Editing a nanobody against a UPF0223 protein

The target was a UPF0223 protein from Bacillota, or possibly one domain of it.

Target sequence: MYDYPLDPSWSIDEITTVIALYNAVEKAYEGGIARHEFMNAYRAFTAIVDSQAMQKQLDRAFEKASSYSIYKVFKEAQKGVEWIQL

Starting nanobody, numbered sequentially rather than by an antibody scheme: QVQLVESGGGLVQAGGSLTLSCVASGRTRSIYRMGWFRQAPGKEREFVAAIRSSDGSTNYADSVKGRFTISRDDAKNTVYLQMNSLKPEETAVYYCAAAVGWDGSDRGDFYAYWGQGTQVTVSS

Structure prediction before any mutation:
Amino acid sequence: MYDYPLDPSWSIDEITTVIALYNAVEKAYEGGIARHEFMNAYRAFTAIVDSQAMQKQLDRAFEKASSYSIYKVFKEAQKGVEWIQL
Amino acid sequence: QVQLVESGGGLVQAGGSLTLSCVASGRTRSIYRMGWFRQAPGKEREFVAAIRSSDGSTNYADSVKGRFTISRDDAKNTVYLQMNSLKPEETAVYYCAAAVGWDGSDRGDFYAYWGQGTQVTVSS
């Protein structure tokens, strides 16, 4: 059990969007996720966290809490695999 | 947020040339890559060309290499597509797209923002 890293300035809709990305990353580690499902969540997330520095900061915080890396899932999507499983 | 507006489309005879423009506005500093895609009637949208903001490096679909050139004017937040030696099969709606966040690939699903499109018609 772990707490999701969340920014107190986010609206409820923004929080929901970011949590959907965290859930997609959890799926990638815990049983796999379709590349398109992860990419839908990632694109929505980039509307909220659009700087690479902030994305890196959140990736580190999420990995510290969960042991899962958003960036590693992103790298799998970048390779073009259609099913992501870590 | 980012808004993208294309212009420059129109009717041109085969062998002719057109220049497309795409003006970006809003939070443009977060844009890492801008690209052009096209969709012909009844076909899937396909990649045409892209340019990275960091170093200006470019990539092209094989079908347009040597005929199309992507370029940018950072002062105007504008990306251009110079299309030379146009073929009738290049008739399509051309879309400008922008990617933010981590550097992905030229696949369309990495692009978060899209323009409304501009029609290019190449007559034989």
């Amino acid at each position: 059990m772990y707490d999701y890293p969340l920014d107190p300035s986010w609206s409820i809709d923004e929080i929901t969007t970011v949590i959907a990305l965290y859930n997609a990353v959890e799926k990638a580690y815990e049983g796999g996720i379709a590349r398109h499902e992860f990419m839908n969540a990632y694109r929505a997330f980039t509307a909220i966290v659009d700087s690479q520095a902030m994305q890196k900061q959140l990736d580190r915080a999420f990995e510290k809490a969960s042991s899962y890396s958003i960036y590693k899932v992103f790298k799998e999507a970048q390779k073009g695999v259609e099913w992501i499983q870590l | 947020q980012v808004q993208l507006v294309e212009s420059g489309g129109g009717l041109v005879q085969a062998g002719g040339s057109l220049t497309l423009s795409c003006v970006a506005s809003g939070r443009t500093r977060s844009i890492y890559r801008m690209g052009w895609f096209r969709q012909a009637p009844g076909k899937e949208r396909e990649f045409v060309a892209a340019i990275r903001s960091s170093d200006g490096s470019t990539n092209y679909a094989d079908s347009v290499k040597g005929r199309f050139t992507i370029s940018r004017d950072d002062a105007k937040n504008t990306v251009y597509l110079q299309m030379n030696s146009l073929k009738p099969e290049e008739t399509a709606v051309y879309y400008c797209a922008a990617a933010v966040g981590w550097d992905g690939s030229d696949r369309g699903d990495f692009y978060a923002y899209w323009g409304q499109g501009t029609q290019v018609t190449v007559s034989s």

All structures and effects described here were computed, not measured by experiment.

1. The effect of R107E + D109E on predicted binding was strongly detrimental. Both positions lay in the binder's CDR3 loop. R107 had formed a salt bridge with target E82 while resting against the like-charged R35. D109 had paired with target R35, packed against M39 and made a backbone hydrogen bond to R43. The variant could not be placed reliably, so its contacts were unknown and neither edit could be singled out. The starting sequence remained the working design.

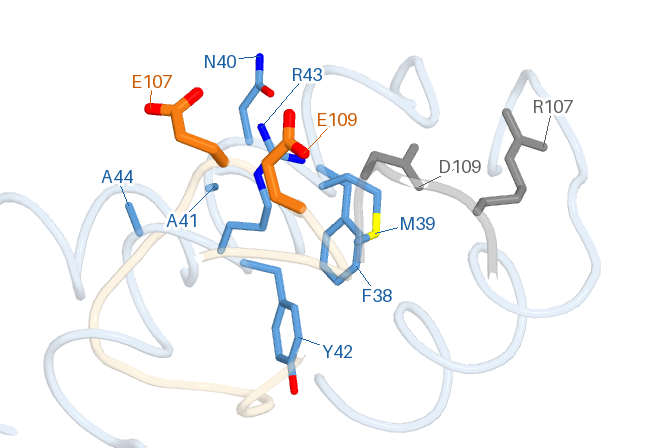
R107E + D109E laid onto the earlier pose near target M39, Y42 and R43, with old side chains in gray, new ones in orange and target residues in blue. Throughout, dashed lines are the polar contacts of just the one model drawn; a bond that most other predictions lack is treated as absent in the text.

2. G101E + W102H appeared highly detrimental to predicted binding. In CDR3, G101 had made a backbone hydrogen bond to target Q52. W102 had made backbone hydrogen bonds to target Y42 and Q55 and nestled among Y42, Q52, Q55, D59, I70, Y71 and F74. No dependable pose emerged. A smaller, more polar histidine may have filled this partly aromatic site poorly, or glutamate may have crowded the loop. Neither edit was kept.

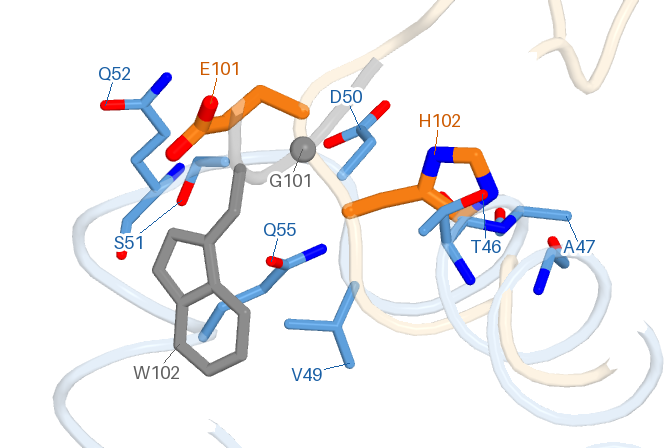
G101E + W102H laid onto the earlier pose near target T46, D50, Q52 and Q55.

3. With S30T + D109E, the binder was predicted to underperform the working design. S30, in CDR1, had packed against target D50 and hydrogen-bonded to it, but the variant's placement was uncertain. Threonine keeps the hydroxyl and glutamate keeps the charge, so shape was the likelier problem. Since D109E had now featured in two weaker designs, its extra length may have misaligned the acid with target R35. Both edits were dropped.

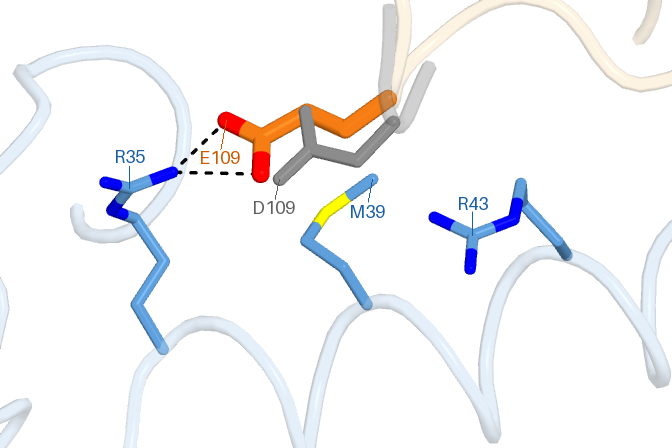
The D109E edit beside target R35, M39 and R43.

4. The Y32N + R107E variant was predicted to associate with the target far more readily than the working design. CDR1 position 32 only grazed target Q52, before and after. E107 gave up the salt bridge to target E82 and formed one with R35, plausibly turning a repulsion into an attraction. Elsewhere, binder D109 gained a salt bridge to target R43 and binder A112 packed against the same arginine, while binder V100 lost its packing on target D50. The credit could not be divided between the edits, and both entered the working design.

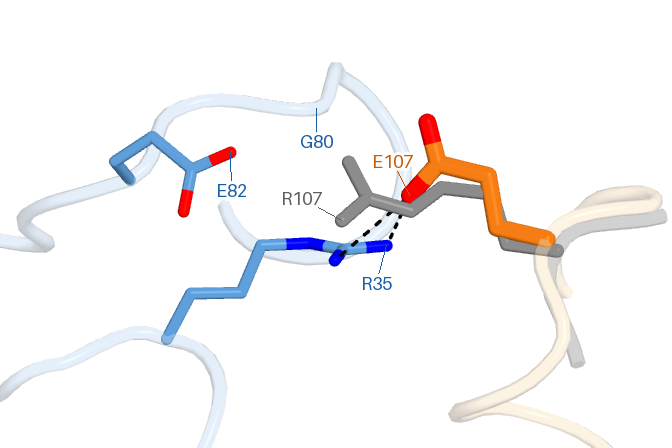
The R107E edit beside target R35, G80 and E82.

5. The D109N variant was expected to bind much less tightly than the working design. Binder D109 had by then been bridging target R35 and R43 and hydrogen-bonding to H36, alongside its M39 packing and backbone bond to R43. The variant had no trustworthy pose. Asparagine is nearly the same size as aspartate but neutral, so this lone edit suggested that the negative charge mattered between the arginines. D109 was retained.

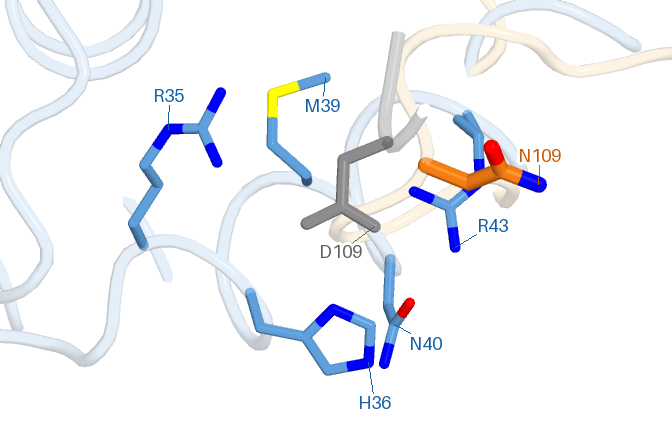
D109N laid onto the earlier pose near target R35, H36, M39 and R43.

6. The predicted effect of S30K + D103Y on binding was very unfavorable. Binder S30 had rested against target D50, and D103 in CDR3 had made a backbone hydrogen bond to target Q78. Lysine might in principle have paired with D50, and a backbone bond need not depend on the side chain, yet the complex could not be modelled with confidence. The old contacts did not explain the loss, and the pair was discarded.

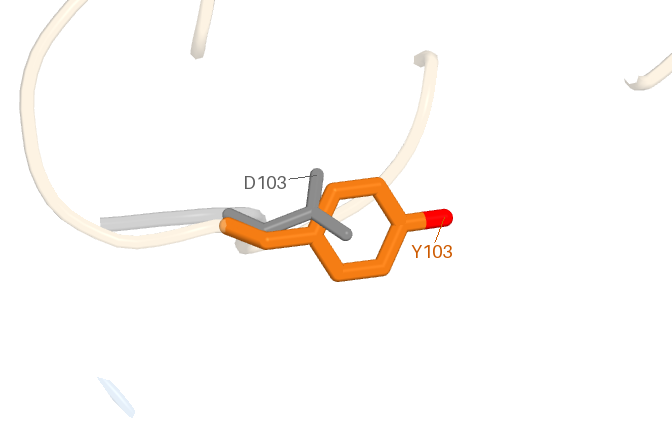
The D103Y edit, with no target residue close enough to be drawn.

7. W102F + E107R appeared inconsequential for predicted binding. F102 kept the backbone bonds to target Y42 and Q55 and most of the packing, but no longer reached D59 or I70. R107 again paired with target E82 and lay against R35. Binder V100 regained target D50, G101 lost its bond to Q52, and D109 lost its M39 packing and R43 salt bridge. Phenylalanine thus seemed a workable substitute here. Restoring arginine without a net penalty also cautioned against crediting R107E alone for design 4, although the present edits might have offset each other. The working design was unchanged.

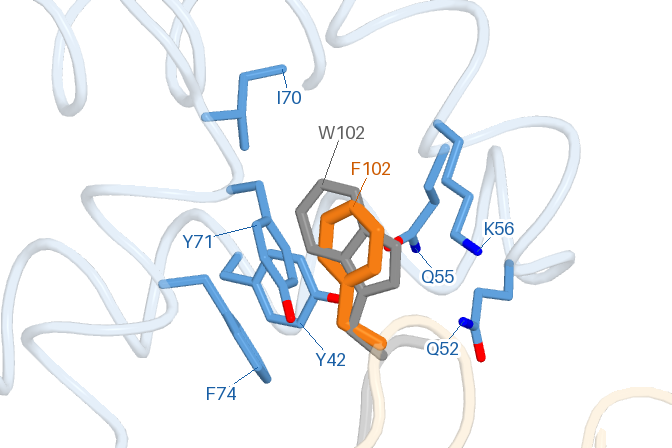
The W102F edit among target Y42, Q52, Q55, I70, Y71 and F74.

8. With A112V, the binder was predicted to outperform the working design. This CDR3 position packed against target R43 as either alanine or valine, and the larger side chain probably covered more of the arginine's aliphatic stem. Binder V100 also gained a backbone hydrogen bond to target T46 and packing on D50, suggesting that the loop had settled differently. The improvement came even though binder D109 lost its salt bridge to R43. V112 was carried forward.

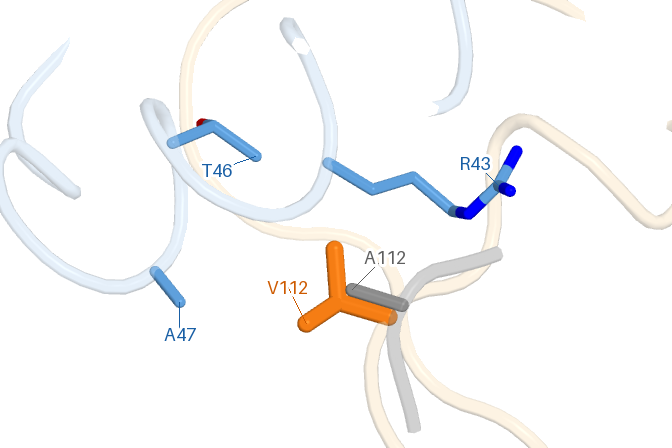
The A112V edit beside target R43, T46 and A47.

9. The W102F + G104D variant was predicted to associate much less readily than the working design. Binder W102 had filled the site around target Y42 and F74, and G104, also in CDR3, had made a backbone hydrogen bond to target Q78. No reliable pose was found. Because phenylalanine had been tolerated in design 7, albeit in a different background, suspicion fell mainly on G104D. Glycine permits close approaches and backbone angles that other residues resist. Neither edit was adopted.

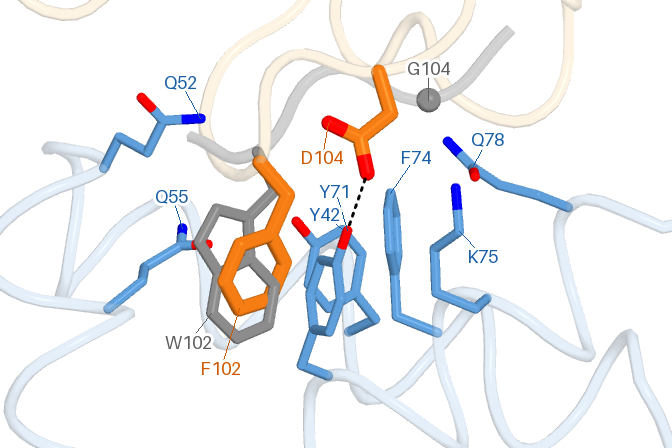
W102F + G104D near target Y42, Y71, F74, K75 and Q78.

10. The D103W + G104Y variant was expected to bind far less tightly than the working design. Both original binder residues had held target Q78 through backbone hydrogen bonds, and the variant's position on the target was unresolved. Adjacent large rings could have distorted this stretch of CDR3 or kept its backbone away from the target helix. The working design kept D103 and G104.

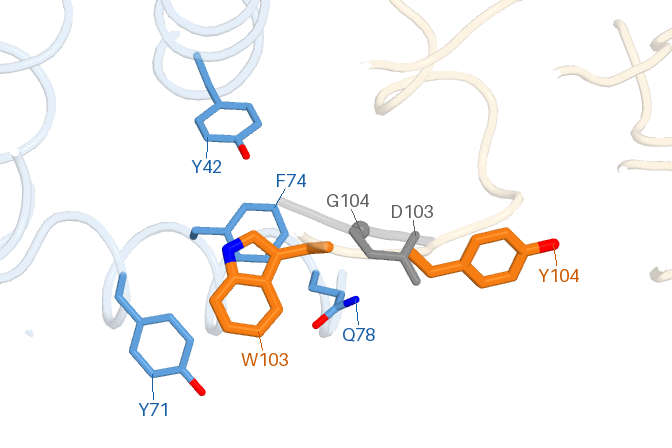
D103W + G104Y near target Y42, Y71, F74 and Q78.

11. The effect of R27Y + G104F on computed binding was severely detrimental. R27, in CDR1, had formed a salt bridge with D50 in a target loop, which neutral tyrosine could not reproduce. Phenylalanine meanwhile added bulk where binder G104 had approached target Q78. With no credible pose to inspect, either change could have been responsible, and both were set aside.

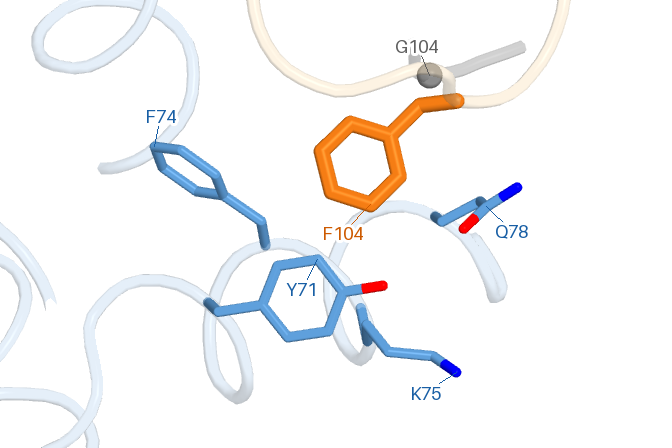
The G104F edit near target Y71, F74, K75 and Q78.

12. D109S appeared very damaging to predicted binding. The binder's aspartate had paired with target R35, packed against M39 and made a backbone bond to R43, whereas the variant could not be positioned with any certainty. Serine can form hydrogen bonds but is shorter and uncharged. Taken with D109N, this result implied that polarity alone was insufficient beside the target's arginines. D109 stayed.

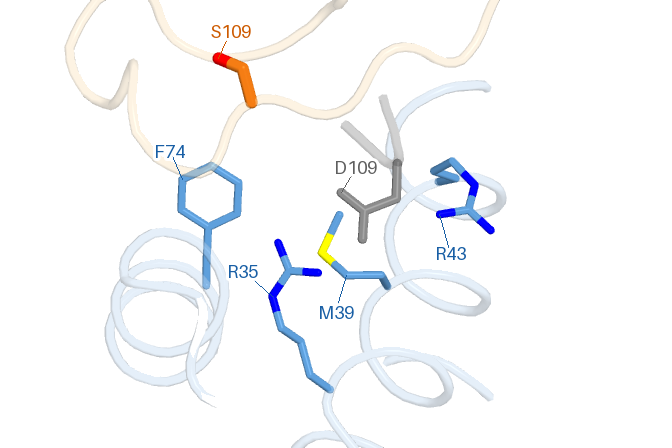
D109S laid onto the earlier pose near target R35, M39, R43 and F74.

13. With N32Q + D103S, the binder was predicted to fall short of the working design. The longer Q32 packed against target Q52 and hydrogen-bonded to it, where asparagine had only brushed it. Binder D109 also recovered its salt bridge to target R43. However, S103 lacked the backbone bond to target Q78 and made only glancing contact with F74. That loss may have outweighed the gains, perhaps because aspartate had helped shape the loop. Neither edit was carried forward.

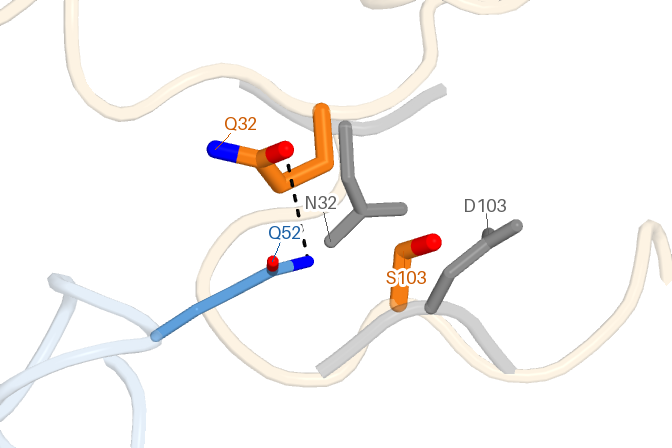
N32Q + D103S, shown with target Q52.

14. The G104T + D109F variant was predicted to associate far less readily than the working design. Threonine put a branched side chain where binder G104 had bonded to target Q78, and phenylalanine removed the charge that had paired with target R35. The model offered no dependable pose. The loss agreed with earlier changes at both positions but could not be assigned to either, and the working design stood.

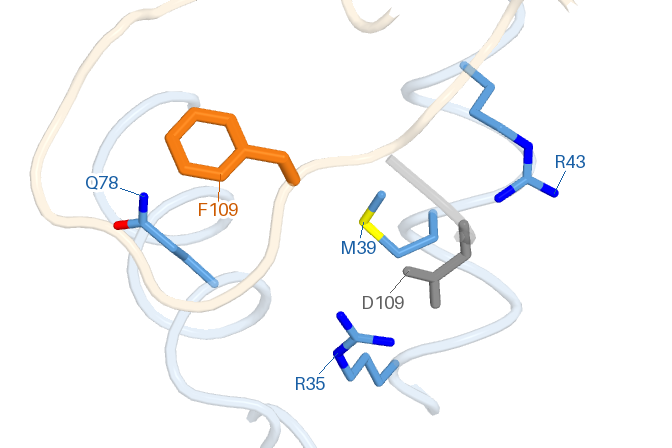
The D109F edit laid onto the earlier pose near target R35, M39, R43 and Q78.

15. The G101A variant was expected to bind much less tightly than the working design. Binder G101 had been hydrogen-bonding through its backbone to target Q52 and to the backbone of target D50. Adding just a methyl group left the complex without a reliable pose. The position probably had no room for a side chain or required a conformation suited to glycine, which could also account for design 2. G101 was retained.

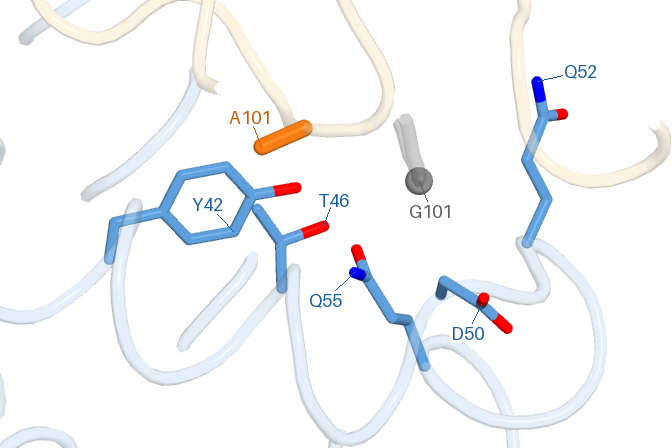
G101A laid onto the earlier pose near target T46, D50, Q52 and Q55.

16. The predicted effect of G101K + F110L on binding was strongly unfavorable. Lysine replaced the binder glycine that had lain against target D50 and Q52. Leucine replaced the CDR3 ring that had packed on target M39, F74 and Q78. The variant's placement was again uncertain. Given the result with alanine, G101K alone could have explained the loss, so little was learned about leucine at 110. Both edits were left out.

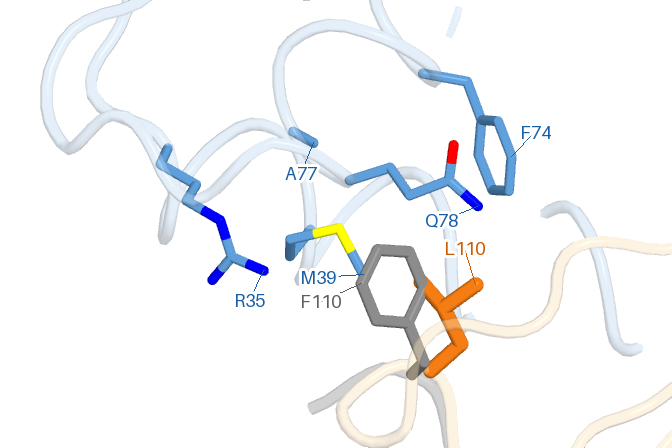
The F110L edit laid onto the earlier pose near target M39, F74, A77 and Q78.

The best design overall was design 8, which carried Y32N + R107E + A112V. It had a confidently modelled interface and was predicted to bind far better than the starting nanobody.

Final sequence: QVQLVESGGGLVQAGGSLTLSCVASGRTRSINRMGWFRQAPGKEREFVAAIRSSDGSTNYADSVKGRFTISRDDAKNTVYLQMNSLKPEETAVYYCAAAVGWDGSDEGDFYVYWGQGTQVTVSS

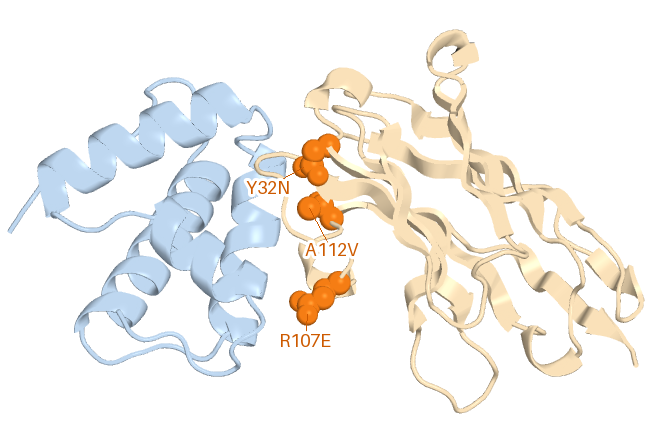
The final complex, with the target in pale blue, the binder in pale orange and side chains differing from the start as orange spheres.

For this target, the predictions favored an interface carried mainly by CDR3 against a largely helical surface. They favored a large aromatic at binder position 102, set among target Y42, Y71 and F74, with tryptophan reaching furthest and phenylalanine tolerated in one combination. Beside target R35 and R43, they favored aspartate at binder position 109 and valine over alanine at 112. Glutamate at 107 complemented target R35, although its benefit was never isolated from that of asparagine at 32. Binder F110 supplied packing on target M39 and F74, while R27 and S30 held target D50, but none of these was edited alone.

The predictions also favored keeping binder G101, D103 and G104, whose backbone bonds tied the loop to target D50, Q52 and Q78. The clearest things to avoid were a side chain at 101 and loss of the charge at 109. On the weaker evidence of paired edits, they also argued against lengthening the acid at 109, replacing D103 or adding any side chain at 104.